What Makes a Better Antibody Against a YdhG-like Domain Protein

The target is a YdhG-like domain-containing protein from Bacillales, and the sequence here may be only one domain of it. The binder is an antibody Fv, one heavy-chain and one light-chain variable domain. All structures and binding outcomes below come from a structure prediction model, not from measurement, so whether any design really binds is unknown.

Target sequence: MHPVKDPQVDEFIERLENPVQDIVSELRTLVFEAYPEMDEGFKWDKPSYAKEGLVCYMQTAKGHVNFGFYRGAELRDESNLLEGDGKKMRHVRLNRTDEIKSDELKLLIWDAVELNRK

Starting design: VH: QVQLQQSAAELARPGASVKMSCKASGYTFFFREVHWVKQRPGQGLEWIGYITSSGRMLEYNQNFKDKTTLTADKSSSTAYMQLNSLTSEDSAVYYCARGGTFQQLYYWGQGTLVTVSA VL: DIVLTQSPASLAVSLGQRATISCRASESISDDFGFAMNWFQQTPGQPPKLLIYGASKLASGVPARFSGSGSGTDFSLNIHPMEEDDTAMYFCQQEDFDGETFGGGTKLEIK

Computed backbone of the complex, before any changes:
Amino acid sequence: MHPVKDPQVDEFIERLENPVQDIVSELRTLVFEAYPEMDEGFKWDKPSYAKEGLVCYMQTAKGHVNFGFYRGAELRDESNLLEGDGKKMRHVRLNRTDEIKSDELKLLIWDAVELNRK
Amino acid sequence: QVQLQQSAAELARPGASVKMSCKASGYTFFFREVHWVKQRPGQGLEWIGYITSSGRMLEYNQNFKDKTTLTADKSSSTAYMQLNSLTSEDSAVYYCARGGTFQQLYYWGQGTLVTVSA
Amino acid sequence: DIVLTQSPASLAVSLGQRATISCRASESISDDFGFAMNWFQQTPGQPPKLLIYGASKLASGVPARFSGSGSGTDFSLNIHPMEEDDTAMYFCQQEDFDGETFGGGTKLEIK
């Protein structure tokens, strides 16, 4: 139960400006709290997470982060956190760290992992 | 200049294993995943899978998941592919290619020929 | 898995004329992240060379006589005007979150 962080994601985070840097850092911690065995990588120019398939990603912009789910359209988003019009992907748009609903997002992360296991 | 240098041709017997390499130069290996592609003589291209530079995030084509093992060594800037339980169907040229978001698979290695003969 | 069917399997085109190669996907290609059909050229003894990415965008160093179009399940590669160096195999390729697939290839020749 030892999260293994990708140094490429470390370097990506170091180059970010706040508030985006703090948001990404907190989301990264939250991903590993939800699923300590999650595989972390850098794909499509963003932090990406997988376990038996793709799970979630962090898409950064100048003043916000989209915390996305690759199979978001298949998730039962009971807290109505997800937005987006993509065929498969959904995301949560975050402008500040105090918008991060940690418990709800951890459940979404866990559900996304379980979706890949079916 | 970006280069992917693949290891020399392999001659093997049925049932054996071979491990080939793809050494990157001219860019920071750390920041890009490596894809592997099979091409049998006179035939088309088959995607095998990819691996990130850390070796922690990877994906296999379902048809190759029991045939291949992908690894990566960041310190030597080298990705590896091992083929197991060789049959004549495994006789092919195997390419590595560097991934990317927009111009994915722009840079390719020269290929490693594997010949399986009784 | 998505199956990519290229047509024709072989095509001969006079110098200066238009060559058109088609690629049909067994299901609609996702355009999330800007995924779409990519096209590769391959001459004997060489690795594939990327021509078109994102259905219609030219890869670095590729001449403007190459163009791509299409969406959903139907995609095309066009070469106009046809030149002698364009004799090669051409492959369509798609990336999806579940993996990548290549079309079966089209042999393009002068004449």

Residues are numbered sequentially along each chain as shown, not by an antibody numbering scheme. In the starting design, heavy-chain E33 forms a salt bridge with target K43, and heavy-chain R32 forms one with target D45. Heavy-chain F30 packs on target P7, Q8 and E11, while M57 lies against G41 and S48. On the light chain, F33 and F97 pack around target W44, Y70 and M89, D32 hydrogen-bonds to the backbone of K87 and K88, D96 pairs with K88, and E95 pairs with K43. Each variant below is compared with the parent, meaning the best design so far. It is worth pausing once the mutations are named to guess the result.

1. Variant 1 carries heavy-chain F30→Y, S53→T and R56→G, with light-chain D32→L. Predicted binding is weaker, and the starting design remains the parent. The model finds no placement of this variant it can trust, so only the parent's contacts can be discussed. F30 packs on target P7, Q8 and E11, R56 on V4, and S53 just grazes Q8. D32 bonds to the backbone of K87 and K88 and packs on M89. Leucine removes a negative charge beside two lysines, which may be part of the cost, though four mutations came together.

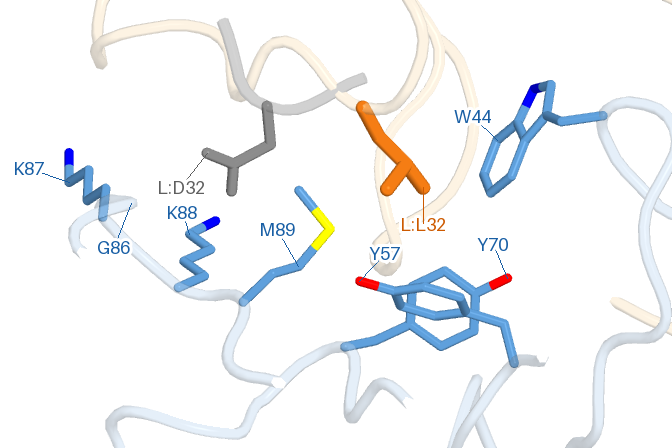
Close-up of light-chain D32→L, with the old side chain gray, the new one orange and target residues W44, Y57, Y70, G86, K87, K88 and M89 blue. Each close-up shows one of several predicted models, with close polar atoms joined by dashes; the text follows the consensus of the predictions, so the two can differ.

2. Variant 2 carries heavy-chain F30→D in CDR-H1 and T101→R in CDR-H3. Computed binding stays about the same, so the parent does not change. D30 gives up F30's packing and holds no steady target contact. T101 had bonded to D45 and to the backbone of W44, whereas R101 only grazes D45. Elsewhere, light-chain E95 loses its contacts with K43 and W44, and heavy-chain Q104 picks up both residues. That exchange may be why the losses cost so little.

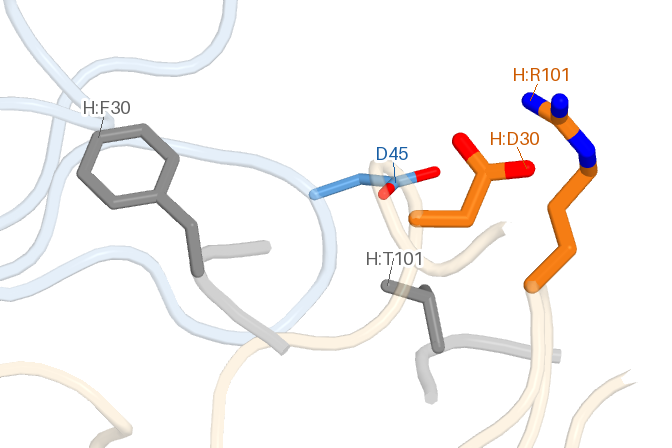
Close-up of heavy-chain F30→D and T101→R near target D45, with the old binder laid onto the new pose.

3. Variant 3 carries heavy-chain F30→L and E33→A, with light-chain F35→Y and F97→R. It is expected to be a much weaker binder, and the parent stays. No reliable pose emerges. In the parent, E33 pairs with target K43, F35 packs on W44, and F97 sits among W44, L54, Y70 and M89. A charged arginine is probably a poor replacement for an aromatic ring in that largely nonpolar setting, but the losses cannot be divided among the four mutations.

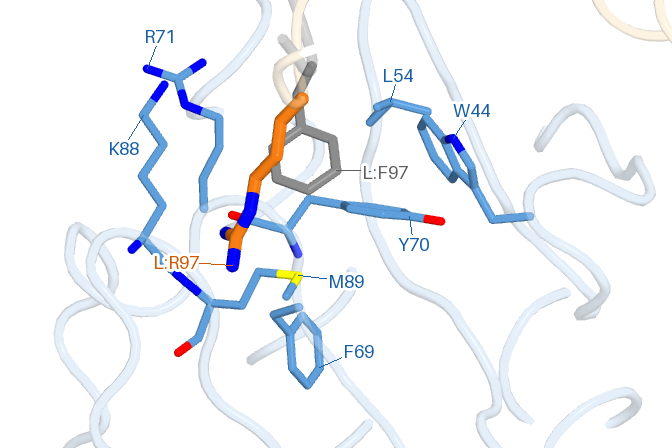
Close-up of light-chain F97→R, with the variant laid onto the earlier design's pose and target W44, L54, F69, Y70, R71, K88 and M89 drawn.

4. Variant 4 carries heavy-chain F31→L and E33→T, with light-chain S28→R and E95→D. Predicted affinity decreases sharply, and the parent is kept. Again the model commits to no pose. The parent's F31 packs on target E11, S28 uses its backbone to bond with K87, and both E33 and E95 form salt bridges with K43. Threonine cannot supply E33's negative charge, a likely but unisolated contributor.

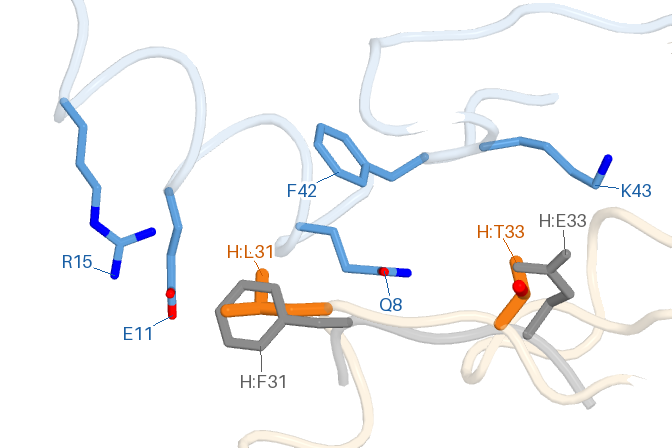
Close-up of heavy-chain F31→L and E33→T, with target Q8, E11, R15, F42 and K43 drawn.

5. Variant 5 carries heavy-chain Q103→G in CDR-H3 and light-chain E95→N in CDR-L3. It is predicted to improve binding, and it becomes the new parent. The contacts do not explain why. N95 has no steady target contact, so E95's salt bridge with K43 and its contacts with W44 are gone. G103 only brushes W44. Heavy-chain T101 now packs on D45 but loses its bond to the W44 backbone, and light-chain F33 no longer packs on W44.

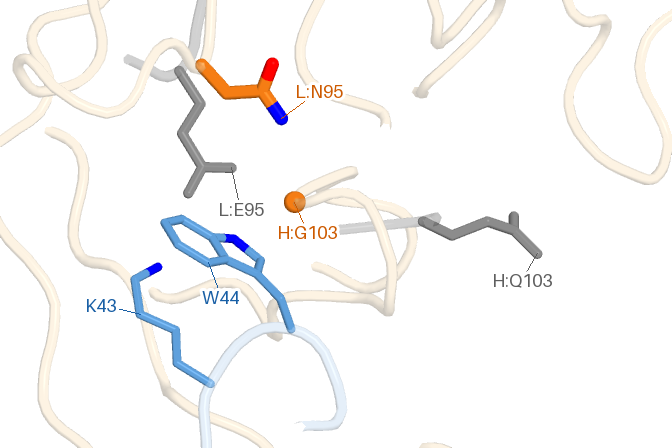
Close-up of light-chain E95→N and heavy-chain Q103→G, with target K43 and W44 drawn.

6. Variant 6 carries heavy-chain F29→Y, T52→N and S53→R, with light-chain D96→S. Computed binding goes down, and variant 5 remains the parent. The heavy chain gains contacts: N52 bonds to the backbone of target F42, and R53 packs on Q8 and forms a salt bridge with E11, where S53 had bonded to Q8. Y29, like F29, makes no steady contact. On the light chain, S96 loses D96's salt bridge with K88. Losing that charge pair may outweigh the gains, although the mutations were not separated.

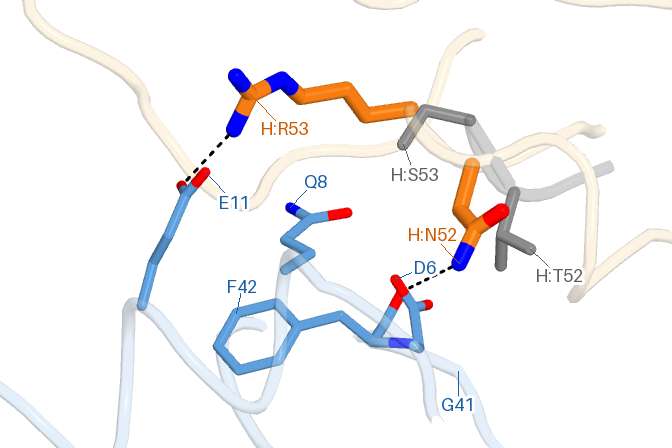
Close-up of heavy-chain T52→N and S53→R, with target D6, Q8, E11, G41 and F42 drawn.

7. Variant 7 carries four heavy-chain mutations: F30→I, E33→W, S54→K and M57→N. Predicted binding is far weaker, so the parent stands. No dependable pose is available. In the parent, E33 both packs on and pairs with target K43, M57 covers E40, G41, K43, S48 and A50, F30 packs on P7, Q8 and E11, and S54 makes only glancing contacts. Tryptophan offers K43 no negative charge, which plausibly hurts.

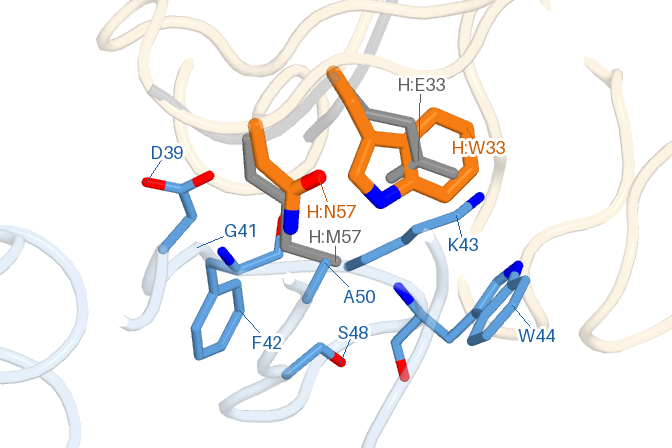
Close-up of heavy-chain M57→N and E33→W, with the variant laid onto the earlier design's pose and target D39, G41, F42, K43, W44, S48 and A50 drawn.

8. Variant 8 carries heavy-chain F31→Q, E33→Y and Y50→K, with light-chain S28→V. It is predicted to impair binding severely, and the parent is unchanged. The model offers no firm pose. The parent's F31 packs on target F42, S28 on K87, and E33 and Y50 both on K43. Here the site around K43 loses a negative charge and gains a positive one, a likely source of repulsion, though not a proven cause.

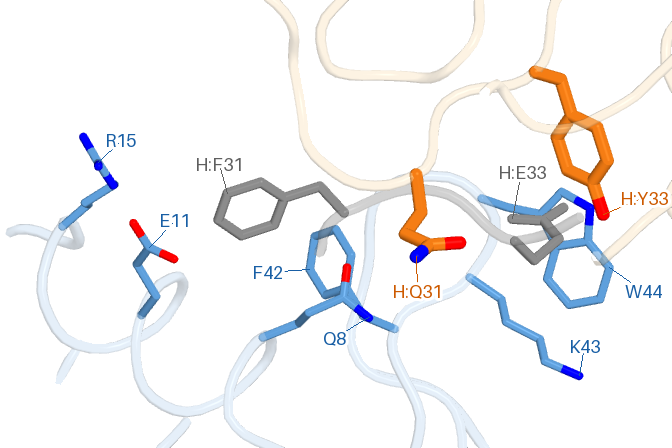
Close-up of heavy-chain F31→Q and E33→Y, with target Q8, E11, R15, F42, K43 and W44 drawn.

9. Variant 9 carries heavy-chain F30→Y, F31→P and R56→E, with light-chain F97→L. It is expected to be a weaker binder, and variant 5 is still the parent. This time the pose can be read. Y30 moves to target F12 and F42, and P31 packs on Q8. L97 keeps Y70 and K88, gains W44 and M89, and loses L54. R56 had packed on V4, but E56 places a negative charge close to D39. That repulsion may contribute to the drop.

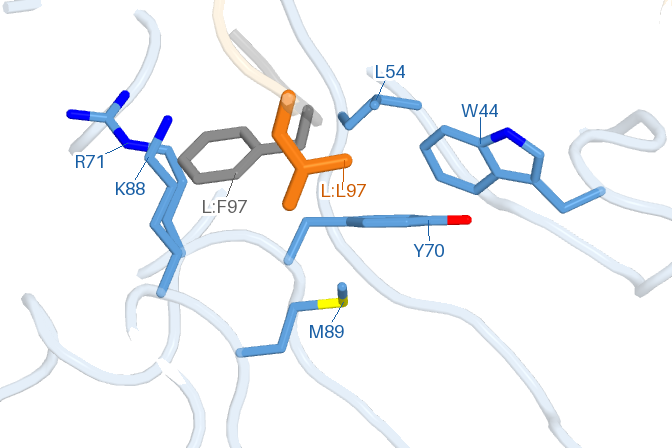
Close-up of light-chain F97→L, with target W44, L54, Y70, R71, K88 and M89 drawn.

10. Variant 10 carries heavy-chain S54→R, with light-chain D32→Y, F33→Q and D96→E. Predicted affinity falls steeply, and the parent is retained. No pose can be relied on. The parent's D32 bonds to the backbone of target K87, K88 and M89, F33 packs on K46 and M89, and D96 pairs with K88. Glutamate at 96 keeps the negative charge, so the loss of D32's charge near the lysines is a likelier contributor, but the bundle leaves this open.

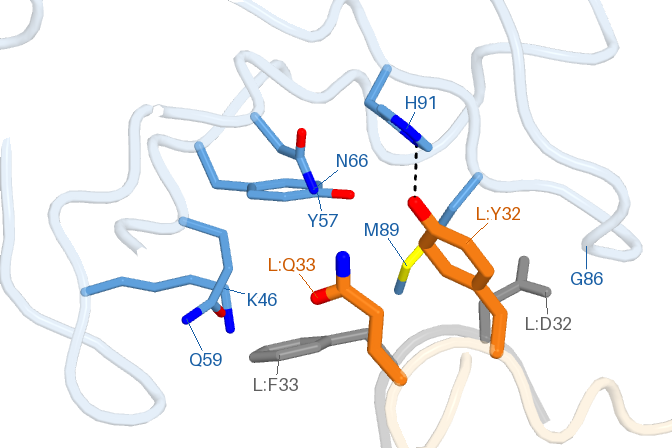
Close-up of light-chain D32→Y and F33→Q, with target K46, Y57, Q59, N66, G86, M89 and H91 drawn.

11. Variant 11 carries heavy-chain S54→R and R56→N, with light-chain F35→W and D96→E. Computed binding goes down by a large margin, and the parent holds. The pose is again too uncertain to interpret. In the parent, S54 has only slight contacts, R56 packs on target V4, F35 on W44 and M89, and D96 pairs with K88. These contacts do not explain so large a drop, and no single mutation can be blamed.

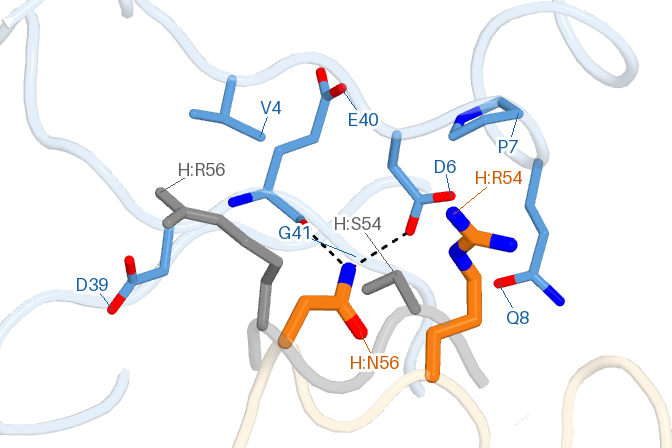
Close-up of heavy-chain R56→N and S54→R, with target V4, D6, P7, Q8, D39, E40 and G41 drawn.

12. Variant 12 carries four heavy-chain mutations: F31→S, S53→T, R56→N and T101→K. Predicted binding is stronger, and this variant becomes the parent. S31 only skims target Q8 and F42, T53 keeps the bond to Q8, and N56 lightly touches several residues from V4 to E40. F30 stops packing on Q8 and E11. K101 still packs on D45, now with a positive charge facing a negative one, which may help. R56→N also appeared in variant 11, so its own effect remains unclear.

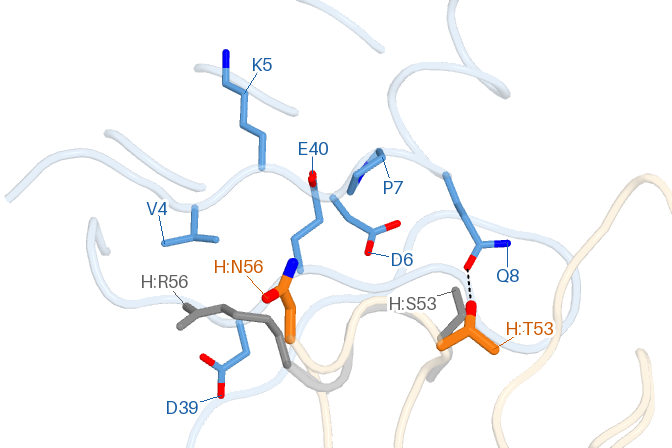
Close-up of heavy-chain R56→N and S53→T, with target V4, K5, D6, P7, Q8, D39 and E40 drawn.

13. Variant 13 carries heavy-chain M57→F in CDR-H2 and light-chain F97→P in CDR-L3. It is expected to be a far weaker binder, so variant 12 remains the parent. F57 keeps all of M57's contacts and adds target D39 and Y49. P97 keeps only W44, losing L54, Y70 and M89, and light-chain S28 loses its bond to K87. Replacing a broad aromatic ring with a small proline is the more likely source of the loss.

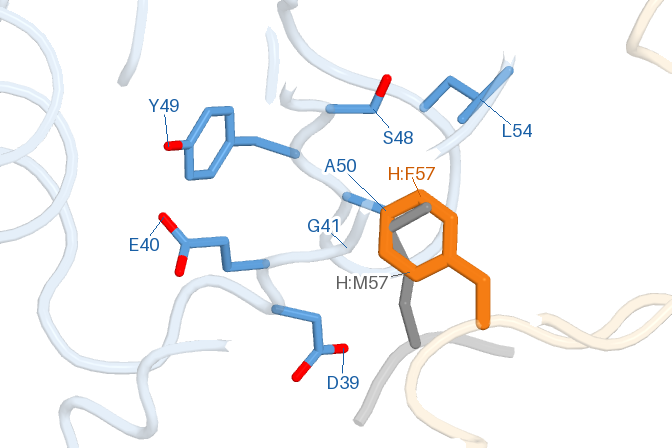
Close-up of heavy-chain M57→F in variant 13, with target D39, E40, G41, S48, Y49, A50 and L54 drawn.

14. Variant 14 carries heavy-chain M57→F again, now with light-chain F35→E. It is predicted to improve binding, and it becomes the new parent. F57 packs along target D39 to F42 and S48 to A50, a broader surface than M57 covered, which may help. E35 loses F35's packing on W44 and makes no steady contact. Heavy-chain E33 gains a bond to the W44 backbone and N56 one to the E40 backbone, while T53 loses Q8. Since variant 13 shared M57→F, the contrast between the two lies with their light-chain mutations.

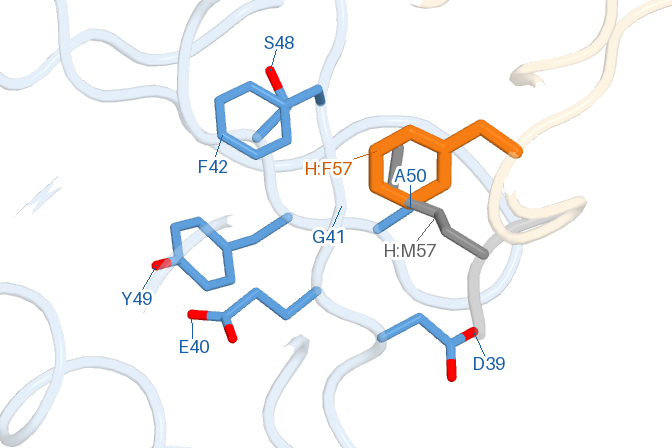
Close-up of heavy-chain M57→F in variant 14, with target D39, E40, G41, F42, S48, Y49 and A50 drawn.

15. Variant 15 carries two light-chain mutations, D32→Q and F97→Y. Predicted affinity decreases greatly, and variant 14 stays the parent. Q32 keeps its bond to target Y57 and its packing on M89 but loses H91. Y97 keeps W44, L54, Y70 and M89 and loses only K88. Neighboring D31 also loses contacts with G86, K87 and K88. Removing D32's negative charge from this basic area may matter, yet the surviving contacts do not fully account for the size of the drop.

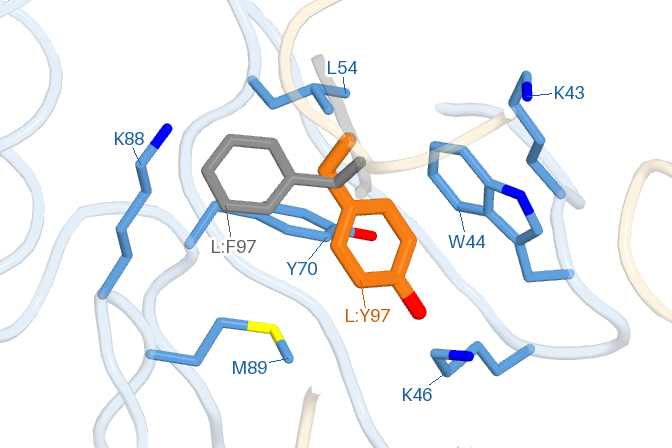
Close-up of light-chain F97→Y, with target K43, W44, K46, L54, Y70, K88 and M89 drawn.

16. Variant 16 carries heavy-chain F30→D and N56→K, with light-chain S30→Y and E100→S. Computed binding goes up, and the variant replaces its parent. D30 bonds to target Q8, where F30 had packed on D45. K56 merely grazes E40, giving up N56's bonds to D6 and the E40 backbone. Light-chain Y30 keeps the backbone pairing with K87 and adds a bond to D85 and packing on D85 and G86. Its larger, aromatic side chain may account for part of the gain. Position 100 has no steady contact before or after.

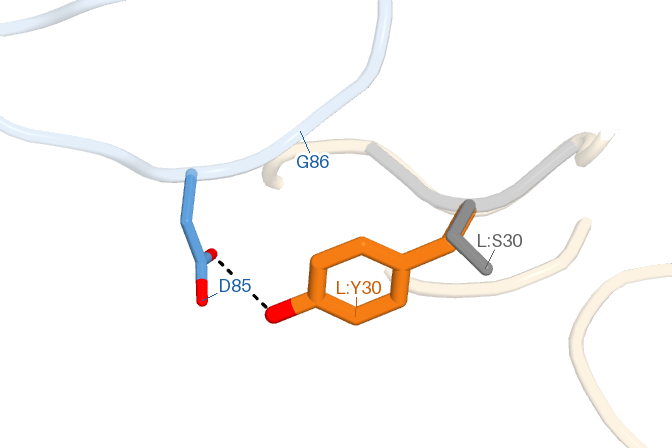
Close-up of light-chain S30→Y, with target D85 and G86 drawn.

Variant 16 is the best design overall, and it is predicted to be a far stronger binder than the starting design.

Final design: VH: QVQLQQSAAELARPGASVKMSCKASGYTFDSREVHWVKQRPGQGLEWIGYITTSGKFLEYNQNFKDKTTLTADKSSSTAYMQLNSLTSEDSAVYYCARGGKFGQLYYWGQGTLVTVSA VL: DIVLTQSPASLAVSLGQRATISCRASESIYDDFGEAMNWFQQTPGQPPKLLIYGASKLASGVPARFSGSGSGTDFSLNIHPMEEDDTAMYFCQQNDFDGSTFGGGTKLEIK

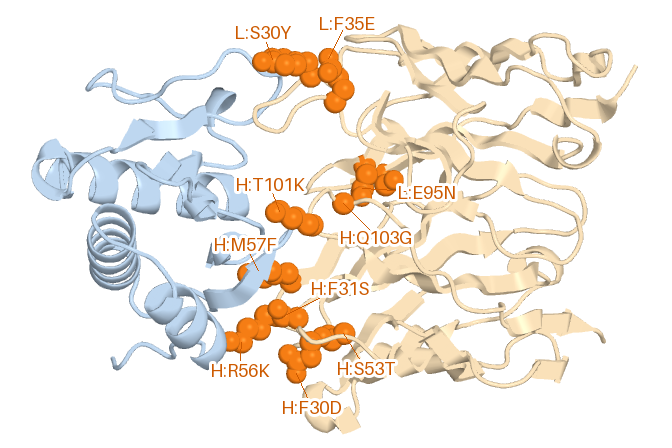
The whole final complex, with the target pale blue, the binder pale orange and the side chains that differ from the start shown as orange spheres.

What does this target want from a binder? The predictions favor matching its charges first. Target K43 calls for an acid at heavy-chain 33: alanine, threonine, tryptophan and tyrosine there all came in much weaker variants, though never alone. Target K87 and K88 sit beside light-chain E27, D31, D32, D96 and D98 in the final model. At 32, leucine, tyrosine and glutamine all accompanied losses. At 96, serine did too, and so did glutamate, so aspartate is the safer choice even though charge alone does not explain it. Target D45 is met by heavy-chain R32 and K101.

Next comes aromatic surface. Light-chain F97 packs around target W44, L54, Y70 and M89, and arginine, leucine, proline and tyrosine all appeared in weaker variants. Light-chain F33 is best kept as well, on the thinner evidence of one bundled change to glutamine. Heavy-chain F57 suits the strip from G41 to A50, provided the light chain stays favorable. Light-chain Y30 is a promising fit for D85 and G86.

Some positions are more forgiving. Heavy-chain 30 accepts aspartate, while tyrosine, leucine and isoleucine came with losses. Light-chain 95 accepts asparagine despite the lost salt bridge, and light-chain 35 accepts glutamate, whereas tyrosine and tryptophan there came in much weaker variants. The predictions advise against lysine or arginine at heavy-chain 54 and against an acid at heavy-chain 56 near D39. Because most mutations were tried in groups, these are leanings to test one at a time, not settled rules.